# Tuning a minibinder against an NADP-dependent oxidoreductase domain

The surface covered by this binder had two main parts: an exposed strand with backbone groups free for hydrogen bonding, and a neighbouring helix bearing hydrophobic side chains and lysines. It belonged to an NADP-dependent oxidoreductase domain-containing protein from the Terrabacteria group. All structures here were computed, and each effect reflects a prediction model's rating of the interface rather than a measurement.

Target sequence: MQYRKLGRTGIKVSEISLGSWLTYGNVVEKAKAEKIIDQAYDVGINFFDTANVYAIGECEKIVGDALKKYPRESYVLATKVFWPMGDGVNDRGLSRKHVFEQLHSSLKRLKQDYVDIYYCHRFDTETPIDETLRTIEDFLRQGKVLYVGVSEWTAT

Starting minibinder, 86 residues: DDDDDVVVFNVSILVKDPNGEDVVGTLRMIRRRDDDGDNVIVFFLDFPVGGKQYRREFVEPDDDDDVDNVIEIAFRASRALKAFLR

Modelled complex:
């Protein structure tokens, strides 16, 4: 397995990473997902990526359970926030409220004290970027998030 | 139709092109029926080069333990992406 620096960070990740395990409306059986995660870990894959919205949190639960048997320091775990988790007007986006609530829910679903990388899944045109960044800076100081990332931010 | 194309897994493959630039391939596993009604497993490797999207396809027979092939196909896709970039 070849390893690469992740962007501008000091961490190294395998050139192959496991991302979304589940499609909307279809859930991979827990045993099958665990088998794939075990096979990936066994061959040296160390980067596992999920999001709060994948199966409305069920993907995070499955990934967290499957990784629990491995040493925490041996893998890089990422999750994301932006997409709606419910029908409420504040159940989406990158407001301080949604980001705060979803990080803590994600940590609970993952059964983790921290994630290595927390992605802003999409750009939120309705939230000042400083509000989002201040929220994530709090998590960095608290040790709940080690790195912040942006995913699929496009100007369309 | 789209109801038959279930995306089960998403794998990301990170390689460097000859200029040292990052190229990210996305491998998706899809179960579908072919024209004869047989189940097949298709893996699509999608990757951008020079602002254009490319696709490579890996077709496997659908057997009872299709998850055993996901990681092997990921290594095959990595080699195919590296070969394309050379």

The binder's first strand paired with the target's backbone at Glu15, Ser17 and Gly19. Its helix covered target Ile16, Ile36, Ala40 and Val43, and an acidic loop met target Lys35.

## N10M, S12T and G50P

Predicted affinity decreased with N10M, S12T and G50P, so the starting design stayed. Binder Met10 and Thr12 kept the strand pairing, adding contact with target Trp21 and another hydrogen bond to target Ser17, respectively. Those contacts did not explain the decrease. Proline restricts backbone shape and may have strained the binder's loop at position 50, which had no lasting target contact.

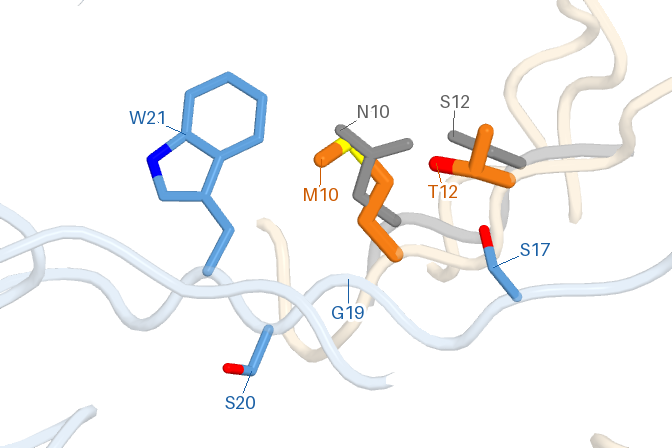
N10M and S12T beside target Ser17, Gly19 and Trp21, with old side chains gray, new ones orange and target residues blue. Dashes in these pictures mark polar contacts in a single prediction; the description keeps to bonds found in a majority of the models.

## V67E and F75Q

The V67E, F75Q mutant came out about level in the prediction and was not kept. Binder Glu67 traded valine's packing against the target helix for a salt bridge to its Lys32. Binder Gln75 only grazed target Ile16 and Val43, where phenylalanine had nestled. The new charge pair may have offset the lost packing.

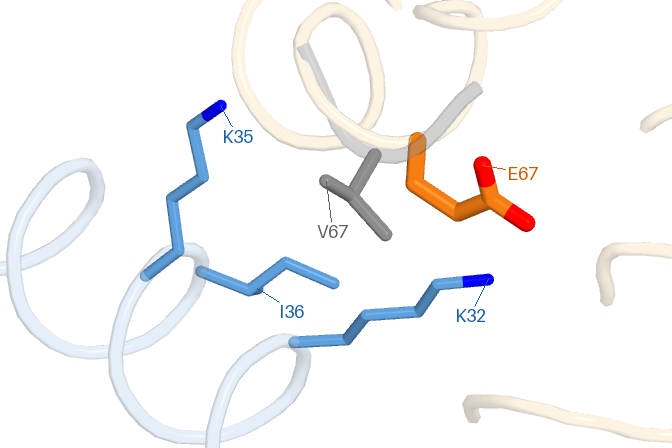
V67E with target Lys32, Lys35 and Ile36.

## S12T, L14V, F75M and K82R

Together, S12T, L14V, F75M and K82R increased predicted affinity, giving a new best design so far. Binder Thr12 and Val14 preserved the backbone bonds, and because beta-branched residues favor strands, they may have steadied the pairing. Binder Arg82 kept the salt bridge to target Glu15 and added a hydrogen bond to Gln2, while binder Met75 retained only target Val43 among phenylalanine's partners. No single mutation could be credited.

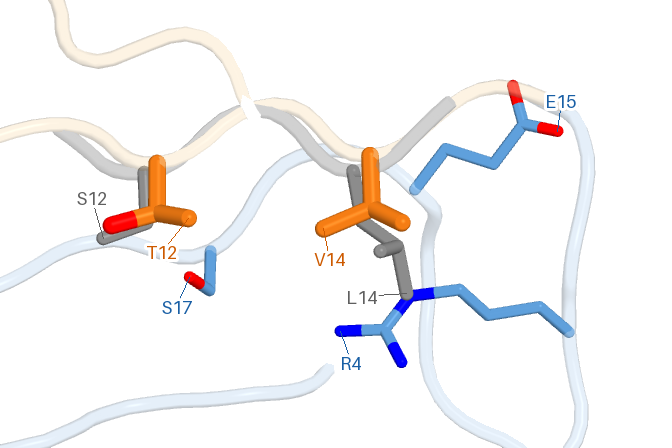
L14V and S12T with target Arg4, Glu15 and Ser17.

## V8L and S78H

Adding V8L and S78H put the design ahead in the prediction, and both were carried forward. Binder Ser78 had rested against target Ile16. The larger histidine also reached target Gln2 and Glu15, hydrogen bonding to the latter. Binder position 8 made only glancing contact either way, so histidine seemed the likelier contributor.

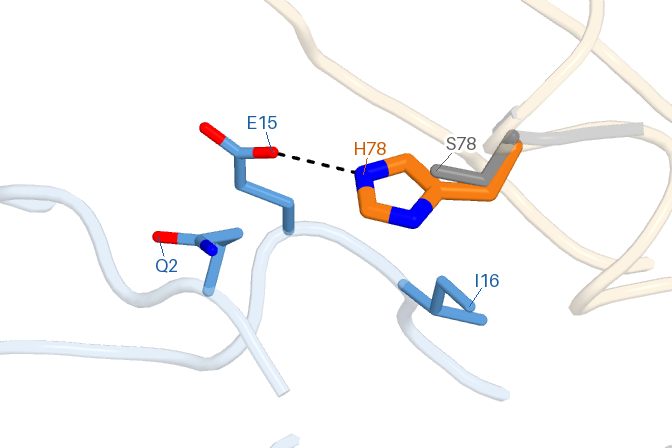
S78H with target Gln2, Glu15 and Ile16.

## F9H, H78Y and R82Q

With F9H, H78Y and R82Q, predicted affinity decreased sharply, and the mutant was dropped. Binder Gln82 lost the salt bridge to target Glu15, although binder Tyr78 still hydrogen bonded to that residue. Binder His9 kept target Ile36 but exchanged Leu18 for Tyr24 and Val28. The missing charge pair and a polar ring in hydrophobic surroundings were both plausible costs.

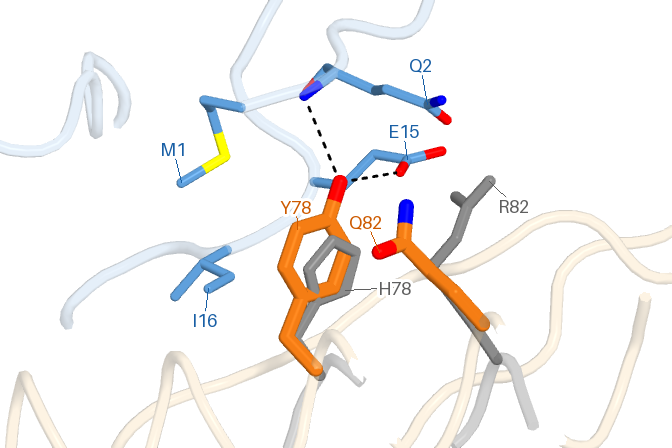
H78Y and R82Q with target Met1, Gln2, Glu15 and Ile16.

## D3P, N10M and V11A

The mutant carrying D3P, N10M and V11A came out ahead in the prediction and became the best design so far. Its contacts offered little explanation. In the binder, Pro3 had no stable partner, Met10 kept the backbone bond to target Gly19, and Ala11 merely brushed the target strand, as valine had.

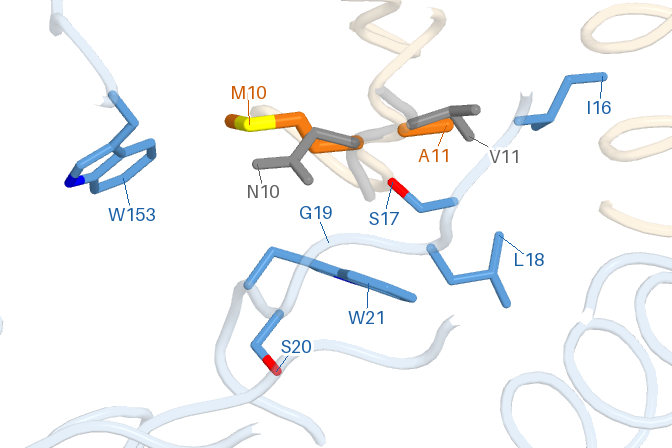
N10M and V11A with the target stretch from Ile16 to Trp21.

## A11W, R31N and D65E

A11W, R31N and D65E lowered predicted affinity and were discarded. Binder Trp11 reached target Leu18, Ile36, Ala40 and Ile45, while the other mutations changed no contacts of their own. However, binder Asp68, Ile71 and Met75 lost interactions with target Gln39, Ile36 and Val43, respectively. The bulky ring may have wedged the two helices apart.

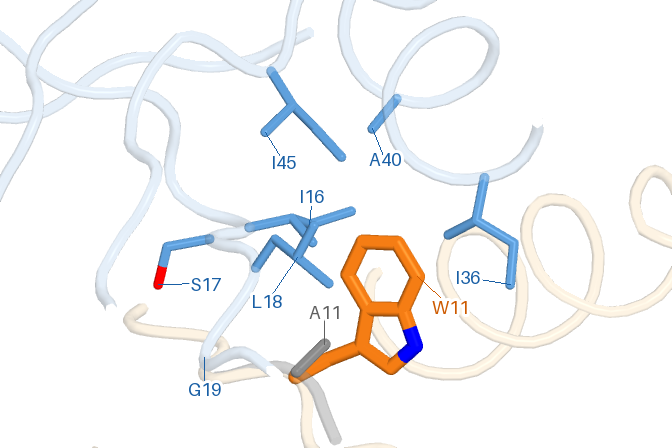
A11W with target Leu18, Ile36, Ala40 and Ile45.

## L8Y, M10H, D68H and R82E

The combination of L8Y, M10H, D68H and R82E fell behind in the prediction and was set aside. Binder Glu82 placed a negative charge near target Glu15, probably turning attraction into repulsion. Binder Tyr8 also lost leucine's packing against target Val27 and Val28, and binder His68 gave up the salt bridge to target Lys35. The backbone bond at binder position 10 survived.

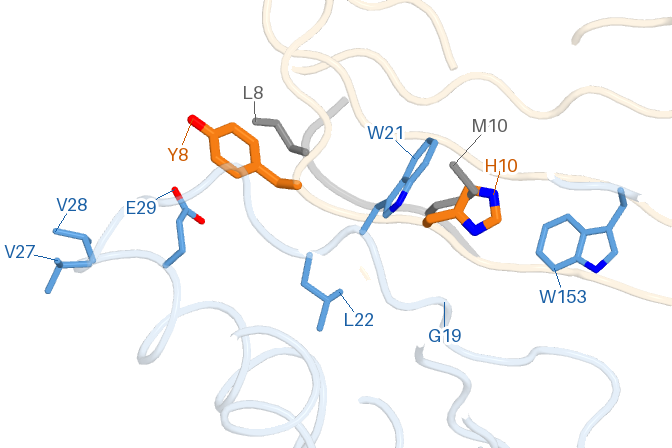
M10H and L8Y with target Gly19, Trp21, Leu22, Val27 and Val28.

## F9M and M29Q

Predicted affinity was essentially unchanged by F9M and M29Q, and neither was retained. Binder Met9 still lay against target Trp21 but no longer reached Leu18 or Ile36, suggesting that those two contacts were dispensable here. Binder position 29 did not engage the target in either form.

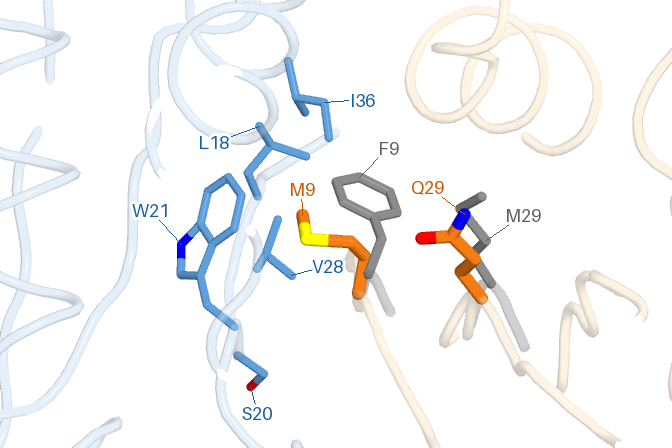
F9M and M29Q with target Leu18, Trp21 and Ile36.

## F9T, R28F and D68R

F9T, R28F and D68R decreased predicted affinity, leaving the best design so far in place. Binder Thr9 replaced hydrophobic packing with backbone hydrogen bonds to target Ser20 and Trp21, and binder Phe28 found no steady partner. Binder Arg68 leaned on target Gln39 but could not form a salt bridge with Lys35. Either the small polar threonine or the charge reversal could have been costly.

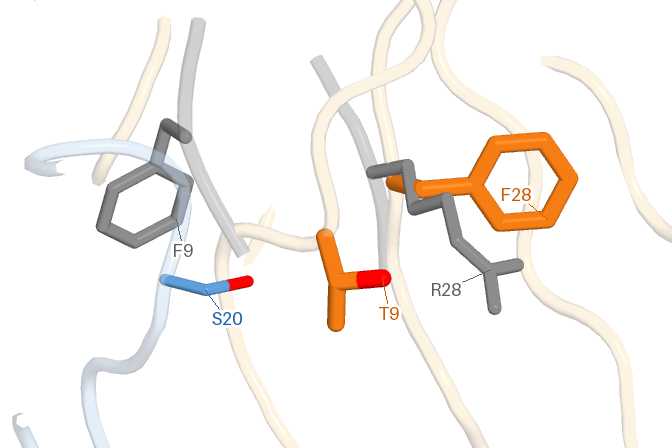
F9T and R28F with target Ser20, the old binder overlaid on the new pose.

## V7P, I71V, I73V and H78S

The V7P, I71V, I73V, H78S mutant came out behind in the prediction and was not kept. Binder Ser78 still hydrogen bonded to target Glu15 but lacked histidine's packing against it and Gln2, a possible cause. Binder Pro7 shifted from target Leu22 to Trp21, and proline generally suits strands poorly. Binder Val71 kept all of isoleucine's partners, while Val73 had none.

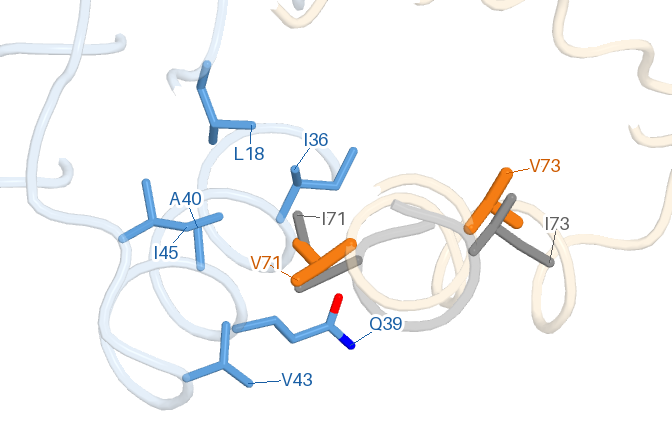
I71V and I73V with target Ile36, Gln39, Ala40 and Val43.

## F9Y and M75R

Predicted affinity dropped with F9Y and M75R, so both were discarded. Binder Tyr9 held on to target Ile36 but lost Leu18 and Trp21, and binder Arg75 kept target Val43 but lost Met1. Both mutations brought polar groups to hydrophobic patches, which may have been unfavorable.

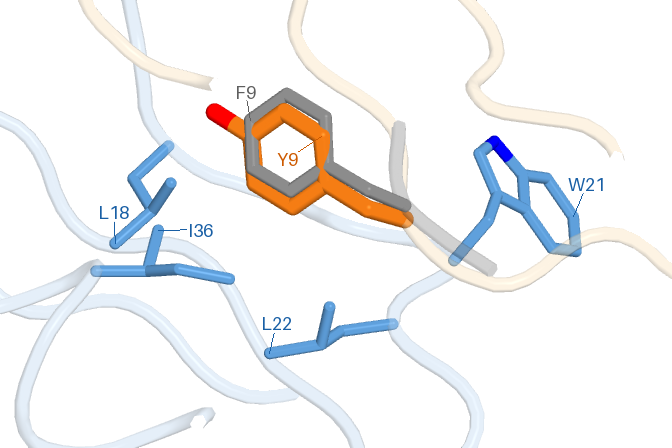
F9Y with target Leu18, Trp21, Leu22 and Ile36.

## V7Q and D68N

V7Q and D68N left predicted affinity about where it was and were not adopted. Binder Gln7 lost valine's contact with target Leu22, and binder Asn68 only skimmed target Lys35 and Gln39. The salt bridge at this position therefore appeared not to be essential.

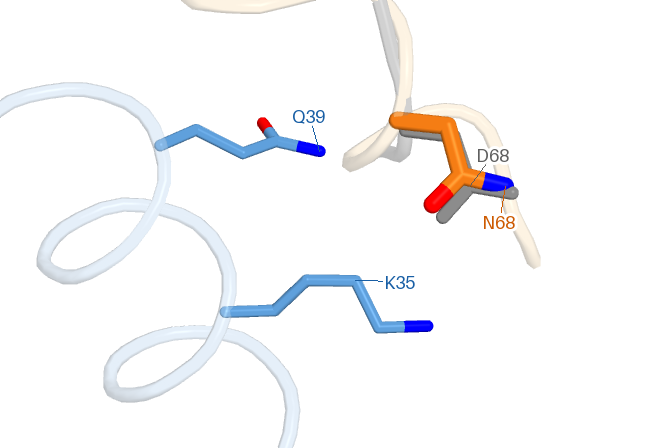
D68N with target Lys35 and Gln39.

## F9W, V15R, R28S and R31E

With F9W, V15R, R28S and R31E, the design fell behind in the prediction and was dropped. Binder Arg15 gained a salt bridge to target Glu15, but binder Arg82 lost its own and His78 stopped packing there, suggesting competition for one partner. Binder Trp9 kept target Leu18 and Trp21 without Ile36, and binder Ser28 and Glu31 made no lasting contact.

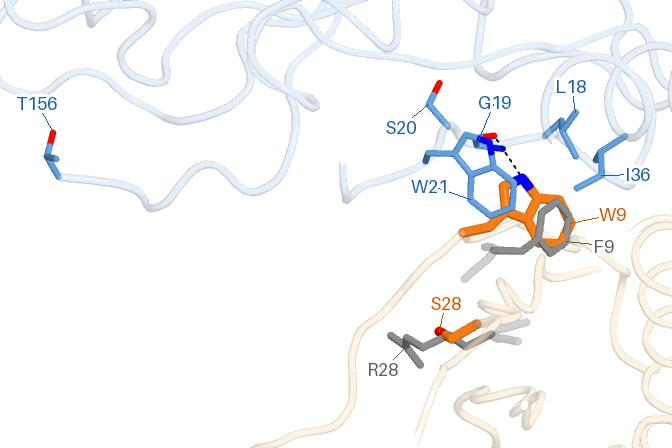
F9W and R28S with target Leu18, Trp21, Ile36 and Thr156.

## F9M, V70P and E72L

F9M, V70P and E72L roughly tied with the best design so far in the prediction and were not kept. Binder Met9 again rested on target Trp21, binder Pro70 preserved contact with target Ile36, and binder Leu72 stayed off the interface. The binder's nearby loop lost some contacts with the target helix at no evident net cost.

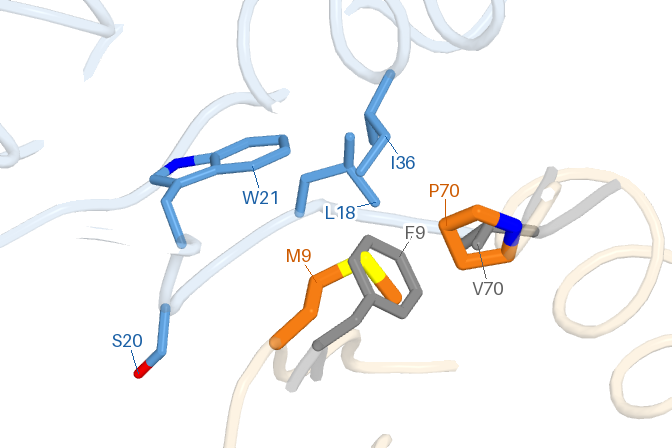
F9M and V70P with target Leu18, Trp21 and Ile36.

## The final design

The overall best came out far ahead of the start in the prediction, with a confidently modelled interface. It carried D3P, V8L, N10M, V11A, S12T, L14V, F75M, S78H and K82R. N10M and S12T had also appeared in the first, discarded mutant, a reminder that a group's outcome is no verdict on each member.

Final sequence: DDPDDVVLFMATIVVKDPNGEDVVGTLRMIRRRDDDGDNVIVFFLDFPVGGKQYRREFVEPDDDDDVDNVIEIAMRAHRALRAFLR

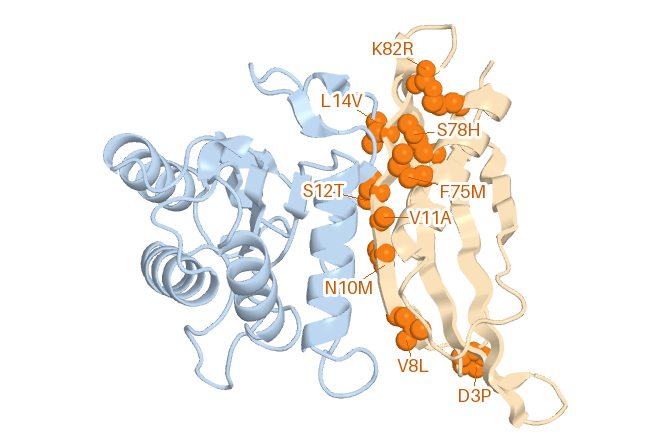
The final complex, with the target pale blue, the binder pale orange and side chains that differ from the start as orange spheres.

## What this target wants from a binder

The predictions favored a binder strand paired with target Gly19, Ser17 and Glu15 through positions 10, 12 and 14, with beta-branched residues at the latter two and a small one at 11. Binder position 9 did best with phenylalanine or methionine against target Trp21. Hydrophobic binder residues at 70, 71 and 75 covered the target helix from Ile36 to Val43, while position 68 tolerated aspartate or asparagine. Around target Glu15, the favored arrangement was histidine at binder position 78 and a positive charge at 82.

Since mutations always came in groups, the cautions are inferences. The predictions disfavored binders with tryptophan at 11, with histidine, threonine, tyrosine or tryptophan at 9, or with histidine or arginine at 68. They also disfavored designs that lost the salt bridge from binder position 82 to target Glu15, whether by removing the charge, reversing it or adding a rival arginine.